# A minibinder against a bacterial HigA-family antidote protein

A methionine on the target's N-terminal loop marked one end of the site, where arginine and tyrosine side chains of the starting binder gathered around it. The target was a bacterial addiction module antidote protein of the HigA family, and the binder had 80 residues. All structures and effects described here were computed, so they are plausible predictions that no measurement has verified.

Target sequence: MTDKIMPPVHPGEILKEEFLEPFGITPNKLAVRIGVPSQRIYEILAGKRSISLDTALRLAKFFGTSHTLWLGLQADYEYQLAEDQGLVEHITAQVCPLEAAR

Starting binder sequence: MDERRRELKRISRRIARALRRFAELHREAVEEAYRKARNADGEEKVASIEIFIIKMKIYQRIFMYLLRRYLEYFRILLQQ

Predicted structure:
Amino acid sequence: MTDKIMPPVHPGEILKEEFLEPFGITPNKLAVRIGVPSQRIYEILAGKRSISLDTALRLAKFFGTSHTLWLGLQADYEYQLAEDQGLVEHITAQVCPLEAAR
Amino acid sequence: MDERRRELKRISRRIARALRRFAELHREAVEEAYRKARNADGEEKVASIEIFIIKMKIYQRIFMYLLRRYLEYFRILLQQ
Repeated sequence: MTDKIMPPVHPGEILKEEFLEPFGITPNKLAVRIGVPSQRIYEILAGKRSISLDTALRLAKFFGTSHTLWLGLQADYEYQLAEDQGLVEHITAQVCPLEAAR
Repeated sequence: MDERRRELKRISRRIARALRRFAELHREAVEEAYRKARNADGEEKVASIEIFIIKMKIYQRIFMYLLRRYLEYFRILLQQ
């Protein structure tokens, strides 16, 4: 791990900075409004929980976005994290492409 | 050794991915607005355009946030 490498942006950071704070919405209020336990929201905002399809659909409905916004942000986060942790390099070395496997 | 160059390349790839993702989201919103507006009366046409504007503003805000985060990091790396 290196502190000088920018960590990937978790979608919870986007939810906090671009939705909750500008609209003055608390995590508890969001949880009530989209019908999920408040713990789920707090964990997402802390970067400790992924945005599932269920959460993405609820956020999309509430904020008027596409659900693919949330799923895409989550997927990009996960890929970048895997990159930073060396997982992508490890898998690339371990798995042989179909075309090369003849 | 050339770690700064590797980090600048990594950030550049992430900016390019963000550009592609938000281009797709913008295209999706345009297509949805077009489909809704062509099948709607006057008030429904206005509503569909308002929804489109809201989506475009949201996506632009998120894209600019990501870009600002990446540019902050670019500046740090260029000072090394």

Binder helix 2 ran from that methionine, target Met6, across a hydrophobic patch formed by target Ile14, Phe19 and Leu69. Helix 1 presented a row of arginines to the target's Asp76, Glu83 and Asp84. Each design made one replacement in the best design so far, initially the starting binder.

## The face of helix 2

Binder Tyr59, which hydrogen-bonded to the backbone of target Ser66 and rested on Leu69, was changed to His. Checked in silico, this looked like a downgrade. His59 kept the Leu69 contact but lost the hydrogen bond, probably because it was too short. Binder Glu28 also lost its bond to Ser66.

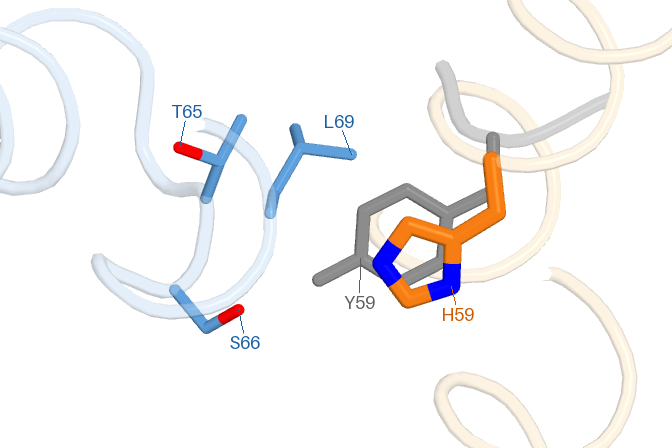
Binder Tyr59 to His near target Thr65, Ser66 and Leu69, with the old side chain gray, the new one orange and target residues blue. Only one of the repeated predictions is pictured each time, with dashes for its possible hydrogen bonds; the text goes by what most predictions agree on, which may be fewer bonds.

Binder Arg69 lay against target Met6 and formed a salt bridge with Glu13. Its replacement by Ile was predicted to reduce affinity sharply. The model could not place this binder with confidence. A short, branched hydrocarbon cannot pair with a carboxylate, which may explain the loss.

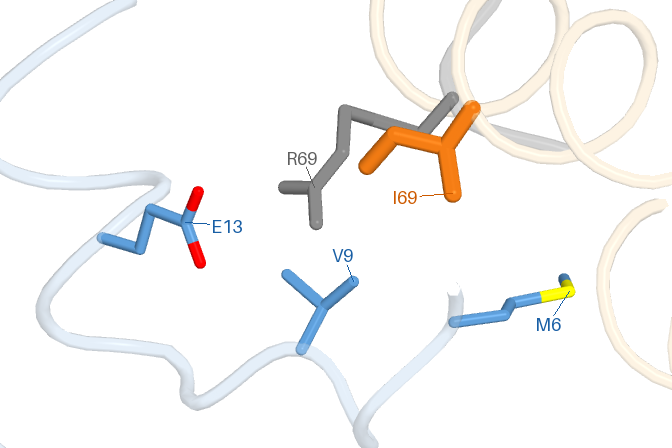
Binder Arg69 to Ile, with target Met6, Val9 and Glu13.

Arg61 to Ala removed the binder side chain that made a salt bridge and a backbone hydrogen bond with target Glu18. In the model it roughly matched the best design so far, and it was not kept. Ala61 only grazed Glu18, while binder Arg17 gained contact with target Tyr79. The Glu18 pairing apparently added little, as is common when water competes for charged groups.

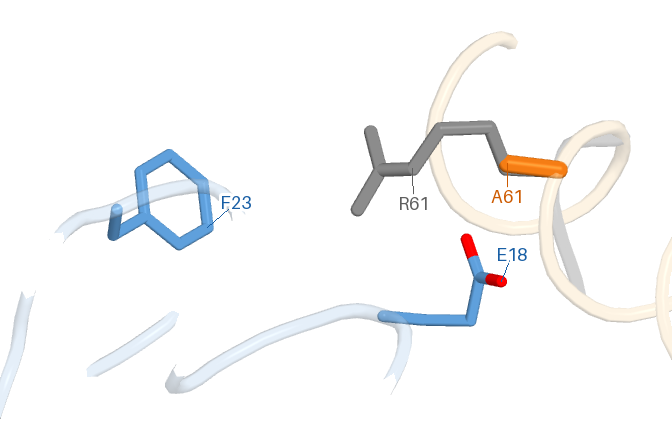
Binder Arg61 to Ala, with target Glu18 and Phe23.

Binder Ile62 sat among target Ile14, Phe19 and Leu69 and was changed to Gln. On computation, this looked like a severe downgrade. No reliable binding arrangement emerged, probably because a polar amide would give up its water in this greasy patch without finding hydrogen-bond partners.

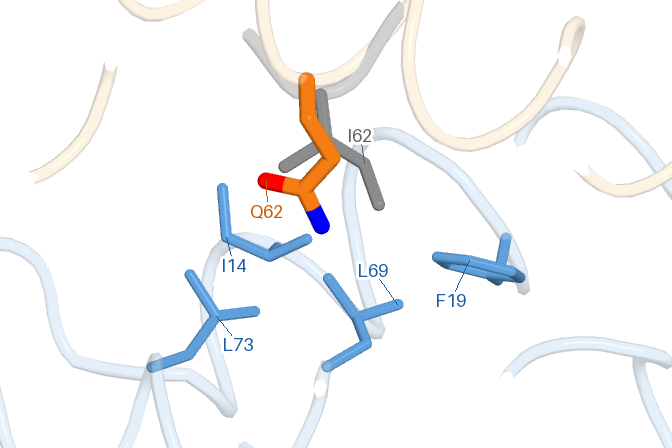
Binder Ile62 to Gln, laid onto the earlier design's pose, with target Ile14, Phe19, Leu69 and Leu73.

## The rim of the site

Binder Arg13, which formed a salt bridge with target Glu83, was replaced by Gln. The replacement was predicted to lower affinity. Gln13 hardly reached Glu83, and binder Arg17 took up that salt bridge, touching target Tyr79 and giving up its packing against Asp76. The acidic patch seemed better served with a positive charge at position 13.

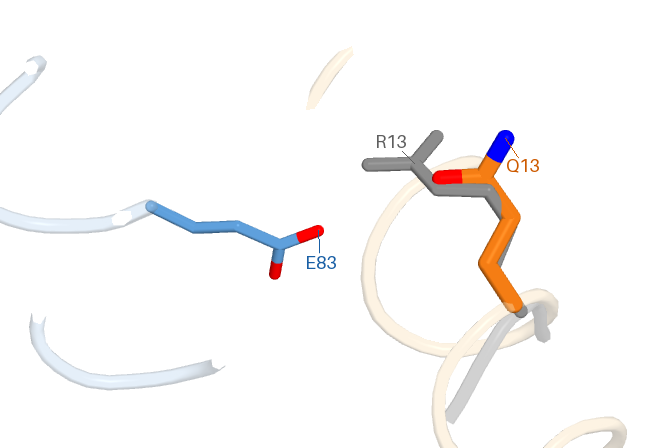
Binder Arg13 to Gln, with target Glu83.

Lys55 to Gly removed a binder side chain that lay along target Gly64 and Thr65. This design underperformed the best design so far in the prediction. Gly55 had no lasting contact, and the binder's Glu28 bond to target Ser66 and Arg17 packing against Asp76 also disappeared. Both lost surface and glycine's tendency to loosen a helix could have contributed.

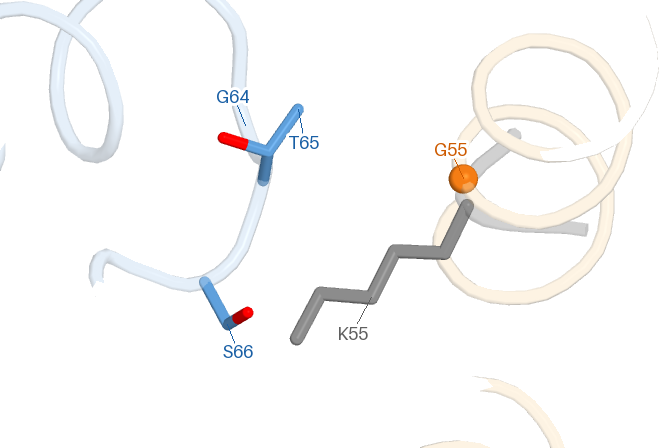
Binder Lys55 to Gly, with target Gly64, Thr65 and Ser66.

Binder Glu7, which only brushed target Ile5, was changed to Ser. The simulated result was a step down. Ser7 brushed target Lys4 instead, and binder Arg69 lost its packing against Met6, while Ile62 gained target Leu73. Such faint contacts at position 7 explained little, though serine is a poorer helix former than glutamate.

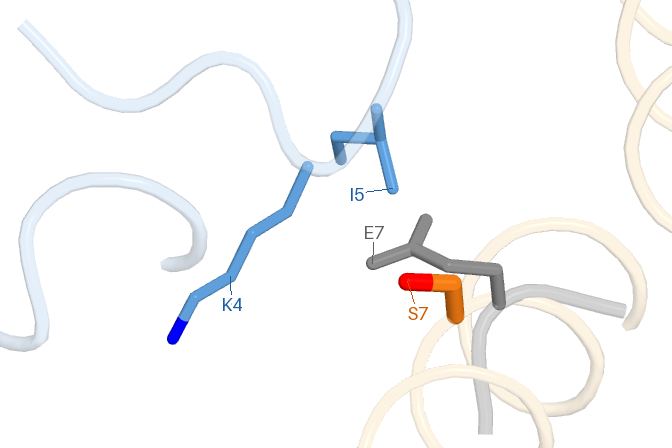
Binder Glu7 to Ser, with target Lys4 and Ile5.

## The hydrophobic patch and the neighboring target helix

Ile62 to Glu put a charge in place of the binder side chain that met target Ile14, Phe19 and Leu69. Predicted affinity fell steeply. As with Gln, the model found no dependable complex, suggesting that this patch called for a nonpolar partner.

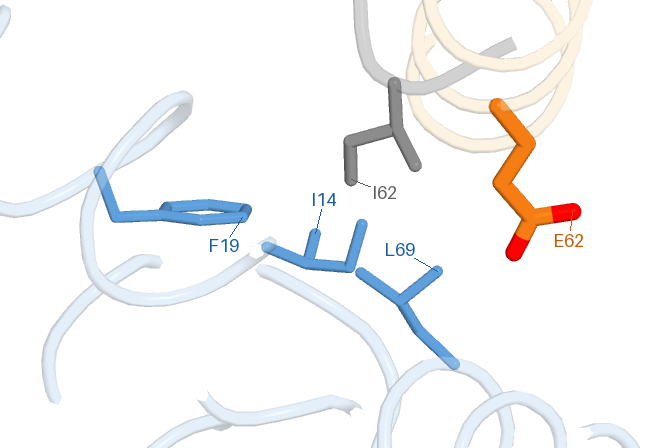
Binder Ile62 to Glu, with target Ile14, Phe19 and Leu69.

Binder Leu25, which leaned on target Leu69, was replaced by Glu. The modelled design fell behind the best design so far. Glu25 still touched Leu69 and hydrogen-bonded to target Ser66 and Thr68, but binder Glu28 and Tyr59 both lost their bonds to Ser66. The new bonds seemed to come at the expense of existing ones, while putting a charge beside a hydrophobic residue.

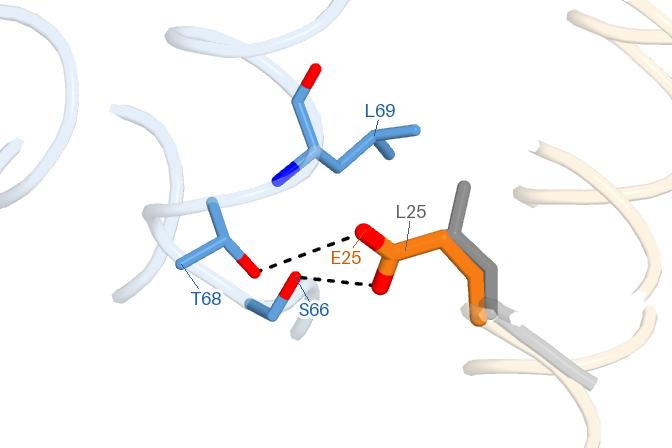
Binder Leu25 to Glu, with target Ser66, Thr68 and Leu69.

Binder Arg17 rested against target Asp76 without forming a salt bridge and was changed to Met. Checked computationally, this looked like an upgrade, and it became the best design so far. Met17 kept the Asp76 contact and added target Tyr79 and Gln80. Its flexible, nonpolar chain probably fitted the aromatic ring and neighboring side chains better than an unpaired charge had. Subsequent designs carried Met17.

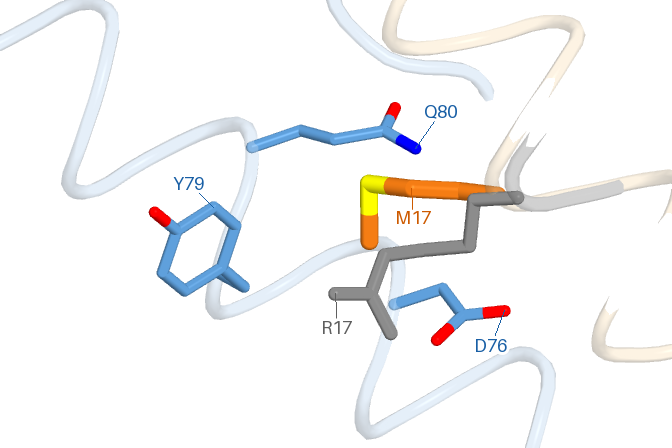
Binder Arg17 to Met, with target Asp76, Tyr79 and Gln80.

In this new background, binder Leu25 touched target Thr68 as well as Leu69. Leu25 to Phe was predicted to weaken binding. Phe25 met Leu69 and Leu73 but left Thr68. Binder Tyr59 lost its bond to the target Ser66 backbone, and Tyr65 lost contact with target Ile14. The ring may have crowded the interface, so hydrophobicity alone did not appear sufficient.

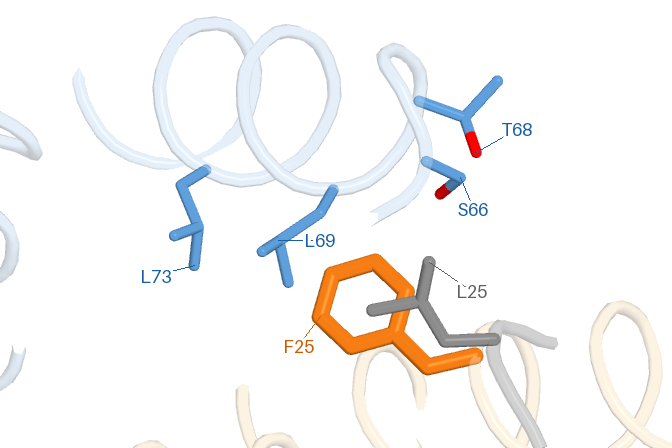
Binder Leu25 to Phe, with target Ser66, Thr68, Leu69 and Leu73.

## The N-terminal loop, the acidic patch and their surroundings

Binder Glu7, now lying against target Ile5, was changed to Gln. The computed result was level with the best design so far, and the replacement was not kept. Gln7 preserved the Ile5 contact, although binder Leu66 lost target Ile14. Together with the Ser result, this suggested that length or helix preference mattered more here than charge.

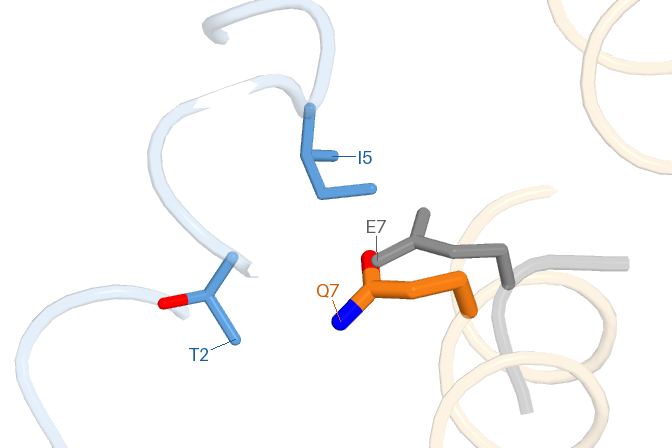
Binder Glu7 to Gln, with target Thr2 and Ile5.

Binder Arg14 formed salt bridges with target Glu83 and Asp84, lay against Gln80 and hydrogen-bonded to its backbone. Arg14 to Ser looked like a major downgrade in silico. The binder's position became uncertain, presumably because serine had neither the reach nor the charge to hold this network.

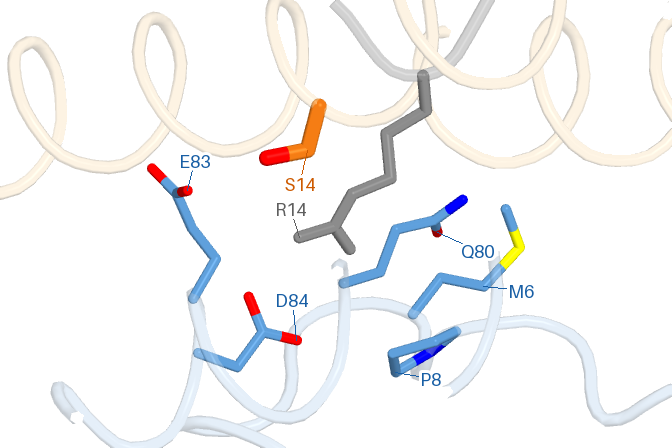
Binder Arg14 to Ser, with target Met6, Pro8, Gln80, Glu83 and Asp84.

Leu25 to Ala trimmed the binder side chain that covered target Thr68 and Leu69. The expected effect was lower affinity. Ala25 scarcely reached Leu69, and a new contact between binder Tyr59 and target Thr65 evidently did not compensate. With Glu and Phe also disfavored, the position seemed to suit a medium-sized aliphatic residue.

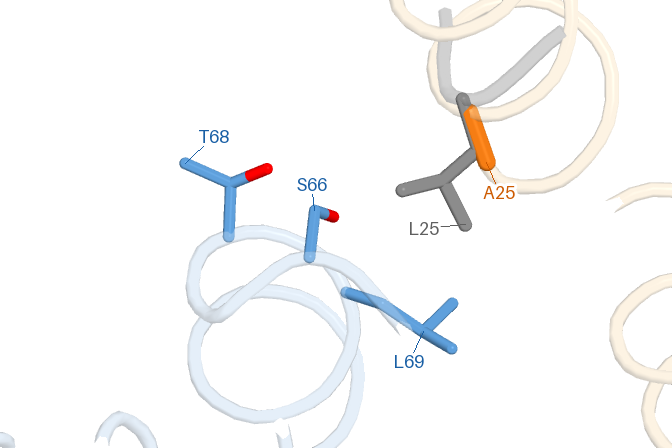
Binder Leu25 to Ala, with target Ser66, Thr68 and Leu69.

Arg14 to Gln placed a longer neutral residue at the binder position that engaged target Gln80, Glu83 and Asp84. The prediction put it far below the best design so far. Again no trustworthy complex was obtained. Glutamine can donate hydrogen bonds, so the Ser and Gln results together pointed to arginine's charge and full length as the likely requirements.

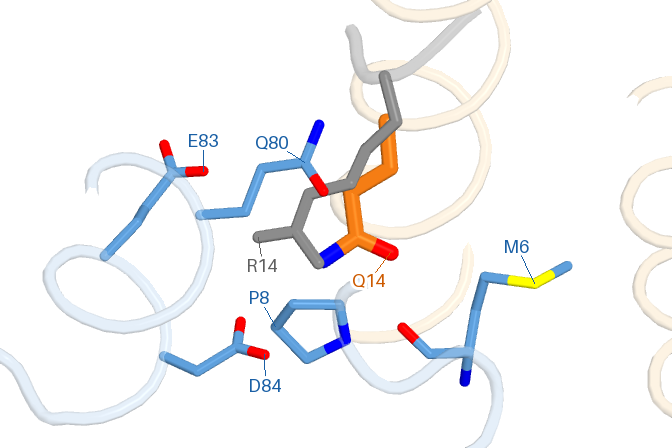
Binder Arg14 to Gln, with target Met6, Pro8, Gln80, Glu83 and Asp84.

Binder Arg69, the partner of target Met6 and Glu13, was replaced by Tyr. In the simulation this was a large step down. The model could not settle on a binding mode. Tyrosine offered bulk and a hydroxyl but, like isoleucine, no positive charge, which supported a role for the Glu13 salt bridge.

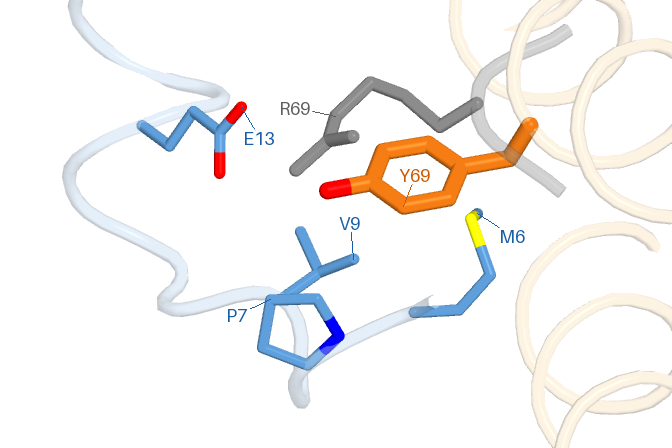
Binder Arg69 to Tyr, with target Met6, Pro7, Val9 and Glu13.

Binder Ile11, in marginal contact with target Met6, was changed to Thr. The replacement was predicted to be affinity-reducing. Thr11 made no consistent target contact, and binder Arg10 lost a hydrogen bond it had been making to the Met6 backbone. Isoleucine may have helped hold this end of helix 1 against the loop.

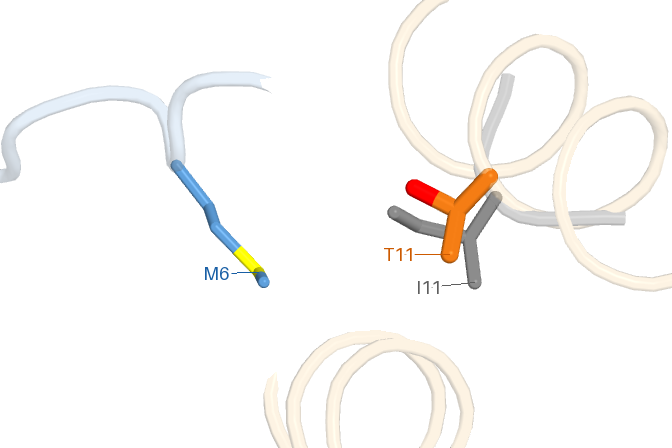
Binder Ile11 to Thr, with target Met6.

## The far end of helix 2

Binder Ile76 had no persistent contact with the target and was replaced by Arg. In the model this design outperformed the best design so far, and the replacement was kept. Arg76 also stayed clear of the target, and binder Leu66 lost target Ile14, so contacts did not explain the gain. A more water-friendly surface or long-range attraction to the acidic target might have helped.

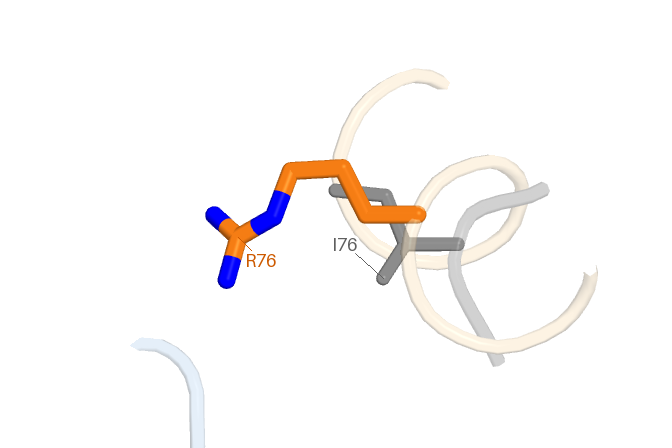
Binder Ile76 to Arg, with no target residue close enough to be drawn.

## The whole interface

The best design overall combined Arg17 to Met with Ile76 to Arg. It was predicted to be far better than the starting binder, with a confidently modelled interface.

Final binder sequence: MDERRRELKRISRRIAMALRRFAELHREAVEEAYRKARNADGEEKVASIEIFIIKMKIYQRIFMYLLRRYLEYFRRLLQQ

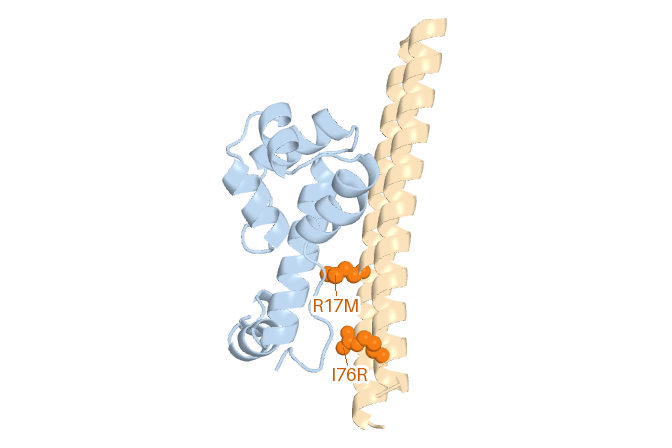
The whole final complex, with the target pale blue, the binder pale orange and the changed side chains, Met17 and Arg76, as orange spheres.

## What the target favored

The predictions favored a hydrophobic center flanked by specific salt bridges. Binder Ile62 against target Ile14, Phe19 and Leu69, Arg14 against Glu83 and Asp84, and Arg69 against Met6 and Glu13 appeared to carry the interface. Polar residues at position 62 and neutral ones at 14 or 69 were the replacements most to avoid.

Around these anchors, the model preferred a flexible nonpolar Met17 against target Tyr79 and Gln80, a medium-sized Leu25 on Leu69, a positive Arg13 beside Glu83, and Tyr59 with the reach to bond to the Ser66 backbone. It disfavored shrinking the binder's Glu7, Ile11 or Lys55, and preferred Arg to Ile at position 76, outside the contact surface. The charges of binder Arg61 and Glu7 appeared dispensable, so the predictions favored judging each charged residue by its surroundings and leaving the pairings at binder positions 14 and 69 intact.